# Fitting a helical minibinder to YtxJ

Our target was YtxJ, a redox-active protein of the bacillithiol system from Balneolaceae, or possibly one domain of it. The site combined its largely hydrophobic N-terminal stretch with a cysteine-bearing loop and the helix that follows.

The target sequence: MSIFKTLGNMFSTKMEVEENFGWHNISTPEEVTDVLAASNEKPQVIYKHSPTCAISYLALKNLEGISDDYRKKAEYHIIDVVGQRSLSNHISEKLAIRHESPQMFVIKEGEVIWNGSHHQVKSNVISELL

The starting binder, 70 residues with three helices: GPYFRSREEMERYNLEQFRELVREEPEEMREVYRQYERMRRRGLLERYFSPMERLHLRLFAEAYEEYMRQ

In silico complex, binder last:
């Protein structure tokens, strides 16, 4: 699914109905540790969002468009990398993965099984992995 | 990345990102541009989009208009 369809969908989504996607805000390093632990029971998705980057808004809307079947297979967590810069750096250090934004991690059994940034941040990654 | 020293730096960065998107998928971006223009002409952008979203849409529109002039 191309990011370009996400741009076109922004208009339709804003005019019709907003759905509550159920993002969990991560604000502390302890919550990151909790997410890693929770991944032993259910897959966890961490999404690093940058409000100052247009591609981040497109990625966010694309992720929110995932089908209900796949949305239910994981827990979804969001971090504002501008407002929570030190937390964002902590995640890069803890996971040993270079900071990018937008950036997404898919975590199972305490391990990052996939990560990607920029145009790679797409809901079909989740549907193909889960 | 997400840490800009000025609004001008942020705008230049995002404009270049949109230039790349338009070059990659011009026919899809034309359809998005038409939707944006219809909404803008009707004065609906402020009703449905935040200031930051409107900034990004304006930068997209600028990139597409530049592409059309080629």

Everything I say about structure and binding rests on computed models, with nothing measured. Each design was made from the best so far, which I'll call the reference, and compared with it. Substitutions always refer to the binder.

## The target's N-terminal stretch and its neighbors

We began with M29Y/Q35E/F60L. In helix 1, M29 rested on target F4 and Q35 grazed target G8 and F11; in helix 3, F60 lay against target L7. For this variant, we expected stronger binding than the starting design's, so it became the reference. Y29 now met target L7, E35 packed on target F11, and L60 had no lasting contact. The hydrophobic stretch may have been better accommodated, though no single substitution could take the credit.

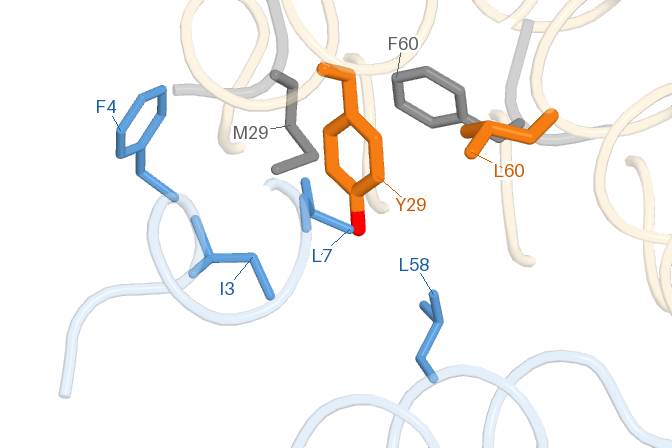
M29Y and F60L near target I3, F4, L7 and L58, with old side chains in gray, new ones in orange and target residues in blue. Each close-up shows one of several predicted models, with close polar atoms joined by dashes; the text goes by what most predictions agree on, which may be fewer bonds.

Next came L21H/Y29F, in helix 1, where L21 touched target I55 and Y29 touched target L7. Binding-wise, the prediction was a step down. F29 kept target L7 and added I3, but H21 only brushed target I3 and I55. A polar ring may have been a poor replacement for leucine here, although losing the tyrosine hydroxyl could also have mattered.

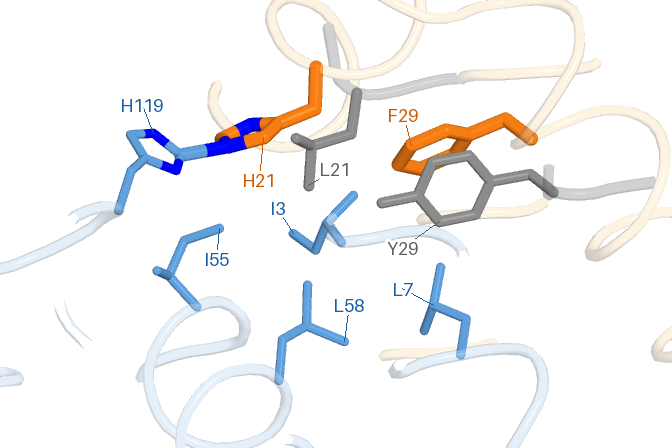
L21H and Y29F beside target I3, L7, I55 and L58.

## Around the cysteine loop

Now consider E11M/N14Q/A61V. Binder E11 and A61 had no regular partners, while N14, in helix 1, hydrogen-bonded to the backbone of target T52 and A54 and packed on C53 and A54. The modelled interface came out far less stable, with no reliable placement of the binder. Glutamine has the same amide as asparagine but one more carbon, so it may have overshot those backbone groups. The other substitutions were not tested separately.

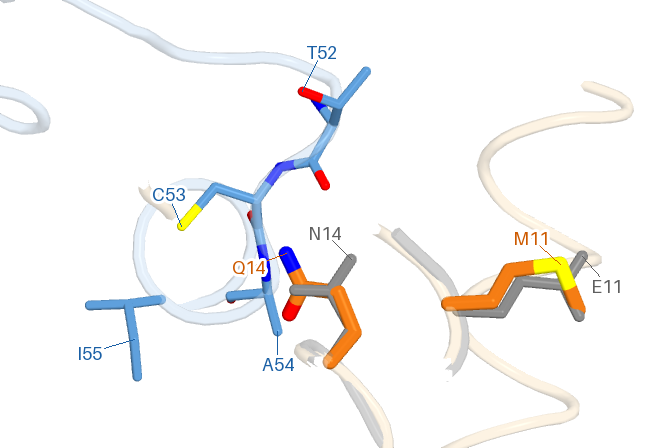
Overlay of N14Q and E11M near target T52, C53, A54 and I55.

M52E changed just one residue, a helix 3 methionine lying against target T52. Following this substitution, the complex showed impaired predicted binding, and its arrangement was uncertain. Methionine can cover threonine's methyl group, whereas a carboxylate is costly to shield from water, which probably explained the loss.

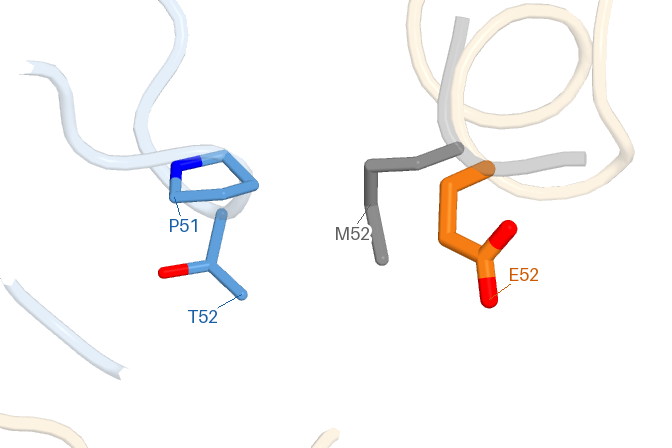
Overlay of M52E beside target P51 and T52.

## Across the breadth of the site

Y3H/E28L/L57M touched three regions. Y3, in the binder's opening loop, hydrogen-bonded to the backbone of target V81 and packed on R85. E28 lay against target I3, and L57, in helix 3, against target F11. Here we expected much weaker binding than the reference's, and no dependable pose emerged. The shorter histidine might have missed tyrosine's hydrogen bond, but either companion could have contributed.

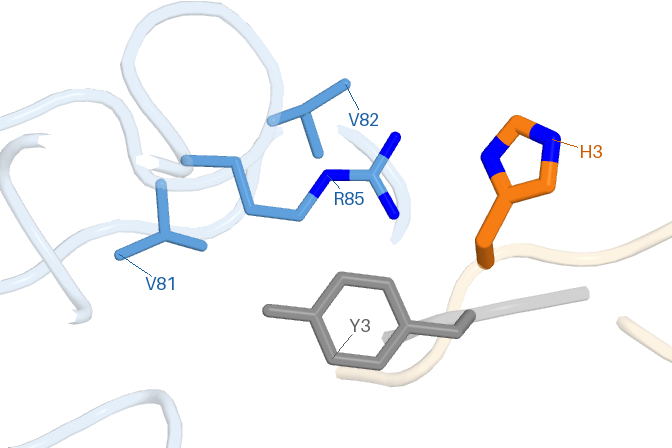
Y3H near target V81, V82 and R85.

E28W/E53D again changed the neighbor of target I3, along with helix 3's E53, which formed salt bridges with target K14 and K61 and packed on Y57. In binding terms, the variant was predicted to be impaired, and it could not be placed with confidence. Aspartate kept the charge but may have lacked the reach for both lysines; tryptophan may also have crowded the target's N-terminus.

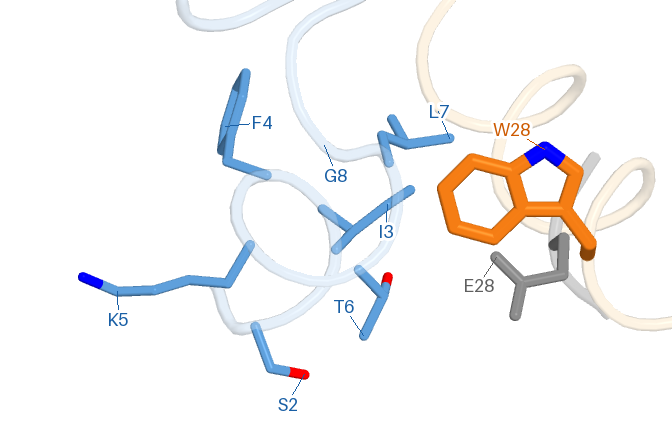
E28W alongside target residues S2 through G8.

N14V/Q17M/E35Y lay entirely in helix 1. N14 held the target's loop backbone, Q17 skimmed target A54 and I55, and E35 sat on target F11. The resulting interface was plausibly much less stable, and the models gave no trustworthy contacts. Valine's side chain cannot hydrogen-bond, which made position 14 my main suspect among the three.

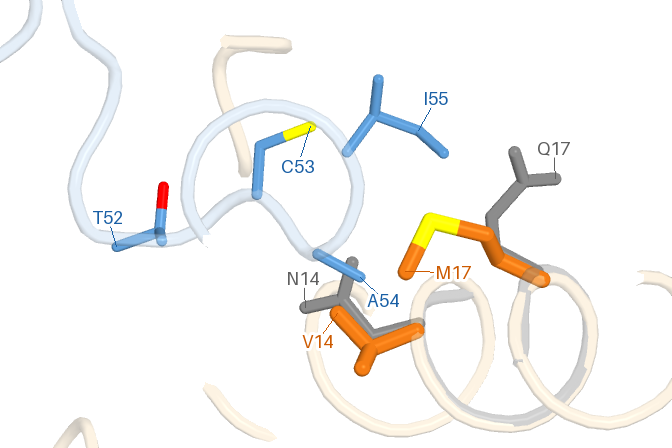
Overlay of N14V and Q17M at target T52, C53, A54 and I55.

Y36A/Y48F altered two tyrosines: Y36 in helix 1, against target F11, and Y48 in helix 2, against target K14 and M15. After these substitutions, modelled binding was weaker. A36 still reached target F11, while F48 kept target M15 but lost K14. Alanine offers far less surface, and the missing hydroxyl may have made position 48 a poorer neighbor for lysine.

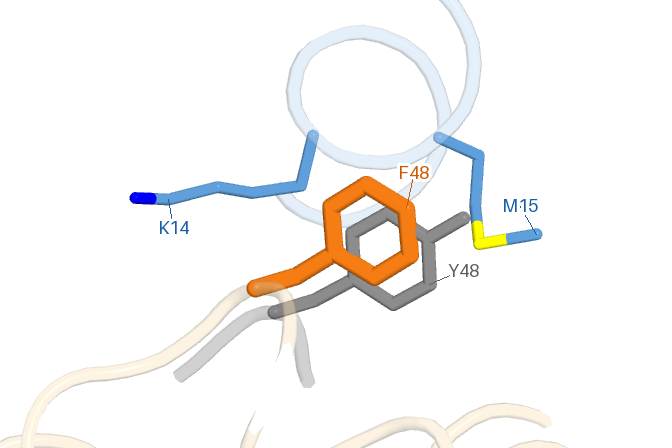
Y48F next to target K14 and M15.

## The target helix beyond the loop

L21W replaced the binder leucine resting on target I55. We expected this variant to bind less well than the reference, and its pose was unresolved. Tryptophan is also hydrophobic, so its bulk or shape was the likelier problem.

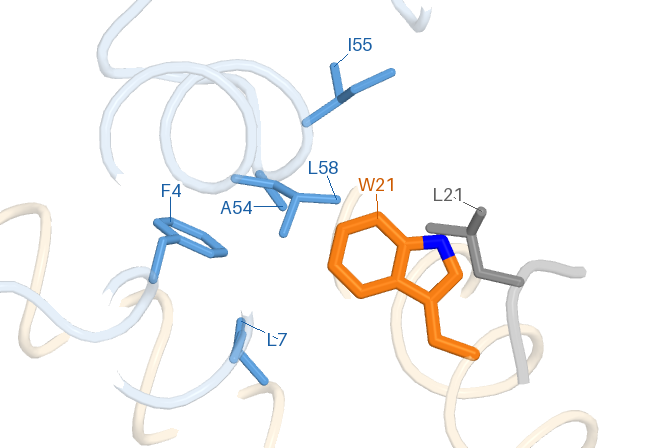
L21W among target F4, L7, A54, I55 and L58.

E53R/H56Y changed two helix 3 residues. E53 paired with target K14 and K61, while H56 hydrogen-bonded to the backbone of target P51 and packed on T52, C53 and Y57. Predicted binding suffered, with no convincing pose to inspect. Arginine would bring positive charge toward two lysines, and tyrosine might not reproduce histidine's hydrogen bond. Either could account for the result.

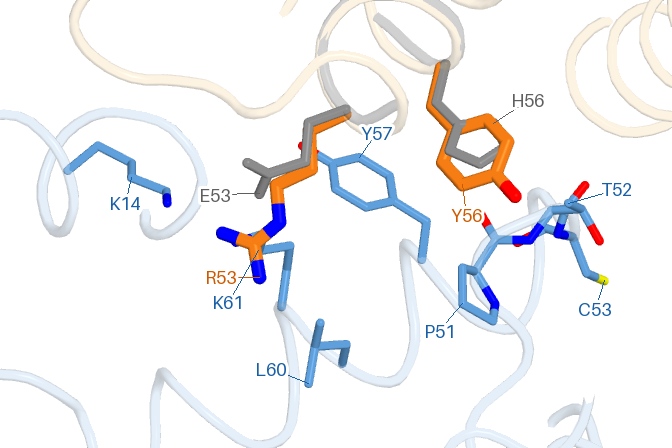
Overlay of E53R and H56Y near target K14, P51, T52, C53, Y57 and K61.

In N14M/L57Y, the old residues were the asparagine bonded to the target's loop and the leucine against target F11. This interface looked far less stable in the models, which left the binder's position in doubt. Methionine could not supply the amide's hydrogen bonds, and tyrosine may have been too large beside target F11.

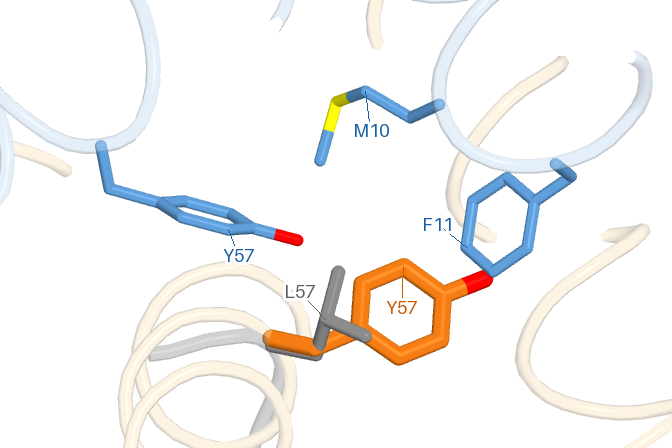
Overlay of L57Y with target M10, F11 and Y57.

F18L acted alone on a helix 1 phenylalanine that touched target A54 and L58. Following it, the complex showed greatly improved predicted binding, and we had a new reference. L18 kept target A54 and gave up L58. Elsewhere, binder F4 gained target C53, binder H56 gained target A54, and binder L57 gained target Y57. I inferred that leucine's size and shape let the surrounding surfaces settle together more closely.

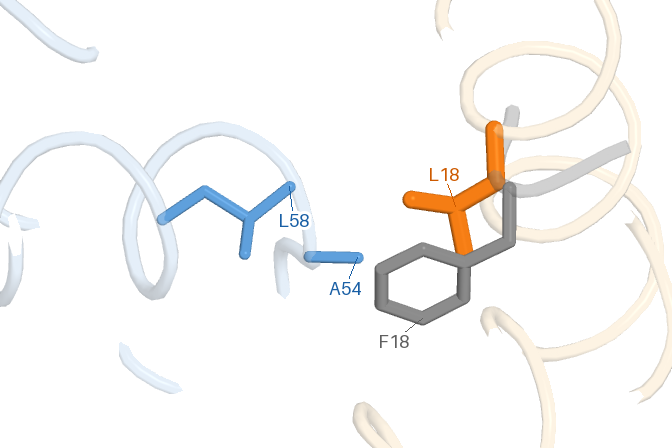
F18L beside target A54 and L58.

## Away from the contact surface

P26A/Y67W involved positions in helices 1 and 3, neither in sustained contact with the target. For this variant, we expected stronger binding, and it took over as the reference. Neither new residue gained a partner, while binder E28 lost target F4 and L7, and binder Y36 lost target F11. The contacts did not explain the gain. Alanine suits a helix better than proline, so an effect on the binder's own fold was possible.

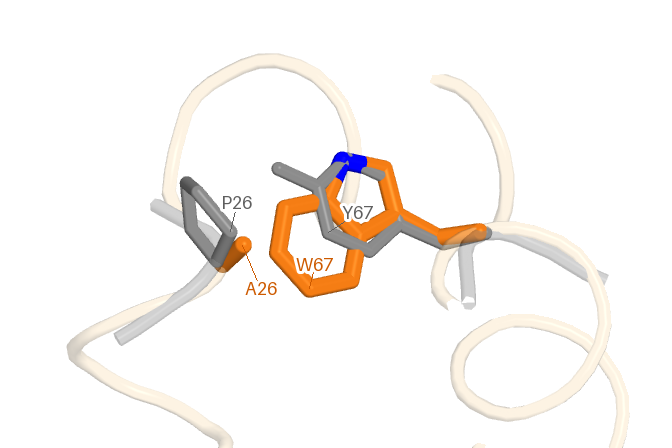
Overlay of P26A and Y67W, with no target residue near enough to draw.

## Helix 1 against the target

L18E replaced the leucine lying on target A54. Binding-wise, the variant was predicted to be severely impaired, and no credible pose was found. Alanine's methyl group offers nothing to offset a charge, so burying glutamate there was probably costly.

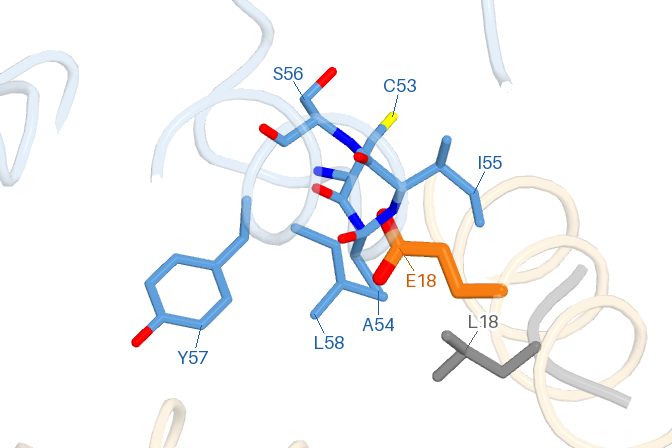
Overlay of L18E near target A54, I55, Y57 and L58.

P2Y/N14F changed two residues facing the target's loop. P2 made a backbone hydrogen bond to target T52 and packed on V81, while N14 bonded to the backbone of target T52 and A54. The interface was plausibly far less stable, and its geometry remained undetermined. Phenylalanine added bulk and removed the amide. Every design that replaced N14 had a much poorer prediction, though each carried other substitutions too.

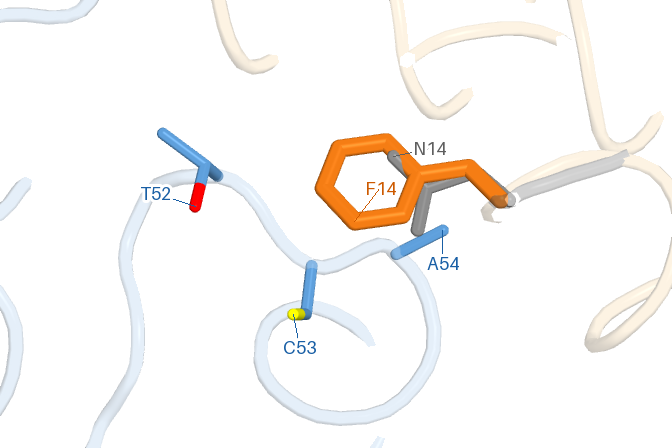
Overlay of N14F at target T52, C53 and A54.

L18I/L21M exchanged the leucines on target A54 and I55 for other hydrophobic residues. Following this pair, computed binding fell sharply. Yet I18 still touched target A54, and M21 reached both target I55 and L58, although binder Y29 lost target L58. Those contacts hardly explained so large a drop. Isoleucine branches close to the backbone and may have fitted the helix less well, but methionine's role could not be separated.

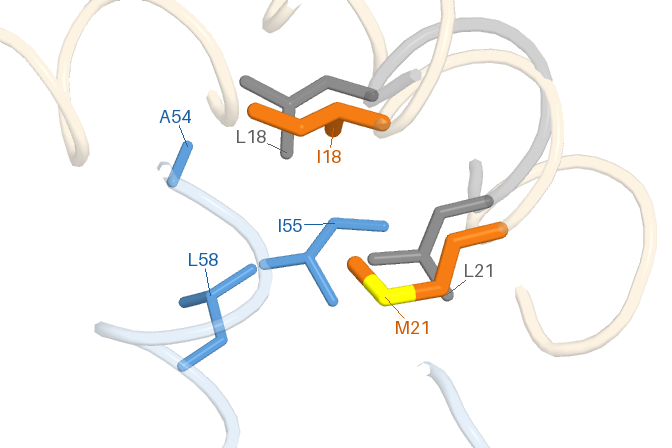
L18I and L21M against target A54, I55 and L58.

E11I/V32L changed two helix 1 residues that had no consistent target contact in the reference. We expected this variant to bind more strongly, and it became the reference. I11 remained without a partner, but L32 packed on target F4, L7 and F11, and binder L21 gained target I3 and F4. The longer leucine probably filled space along the hydrophobic stretch, though E11I may have helped indirectly.

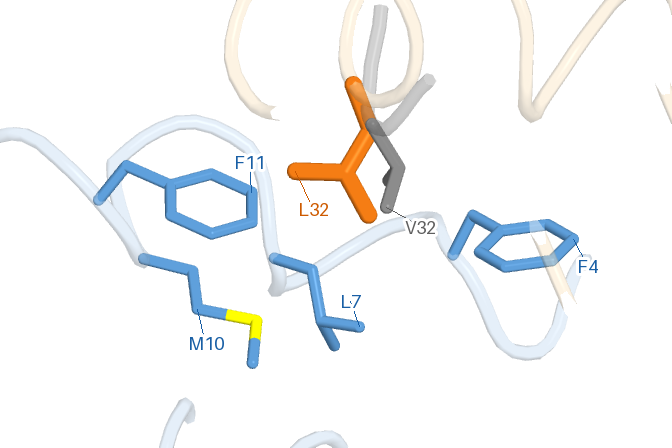
Overlay of V32L with target F4, L7, M10 and F11.

## What this target asks of a binder

That design was the best overall, carrying E11I/F18L/P26A/M29Y/V32L/Q35E/F60L/Y67W. Its interface was modelled confidently, and its predicted binding was far better than the starting design's.

Its sequence: GPYFRSREEMIRYNLEQLRELVREEAEEYRELYREYERMRRRGLLERYFSPMERLHLRLLAEAYEEWMRQ

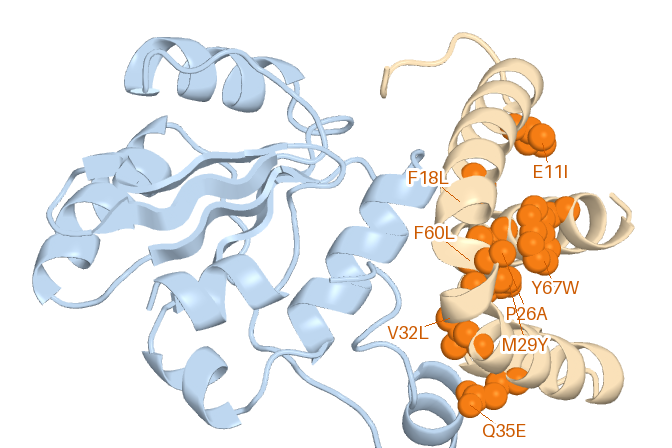
The final complex, with the target in pale blue, the binder in pale orange and side chains that differ from the start as orange spheres.

At the target's cysteine loop and nearby V81, the predictions favored keeping the backbone hydrogen-bond partners: binder N14 above all, with P2, Y3 and H56. They also favored glutamate at binder position 53, long enough to reach target K14 and K61. This evidence came from combined substitutions.

The clearest single preference was for leucine at binder position 18, over target A54. Leucine at 21 against target I55, and methionine at 52 against target T52, also outperformed their replacements. Along the target's N-terminal stretch, the favored design supplied nonpolar surface through Y29, L32, Y36, M39, Y48, F49, L57 and L60.

The models argued against negative charge at binder positions 18 and 52, a bulky ring at 18 or 21, and probably any loss of the asparagine at 14. They favored side chains that fitted the available space, with polar groups placed where the target could answer them.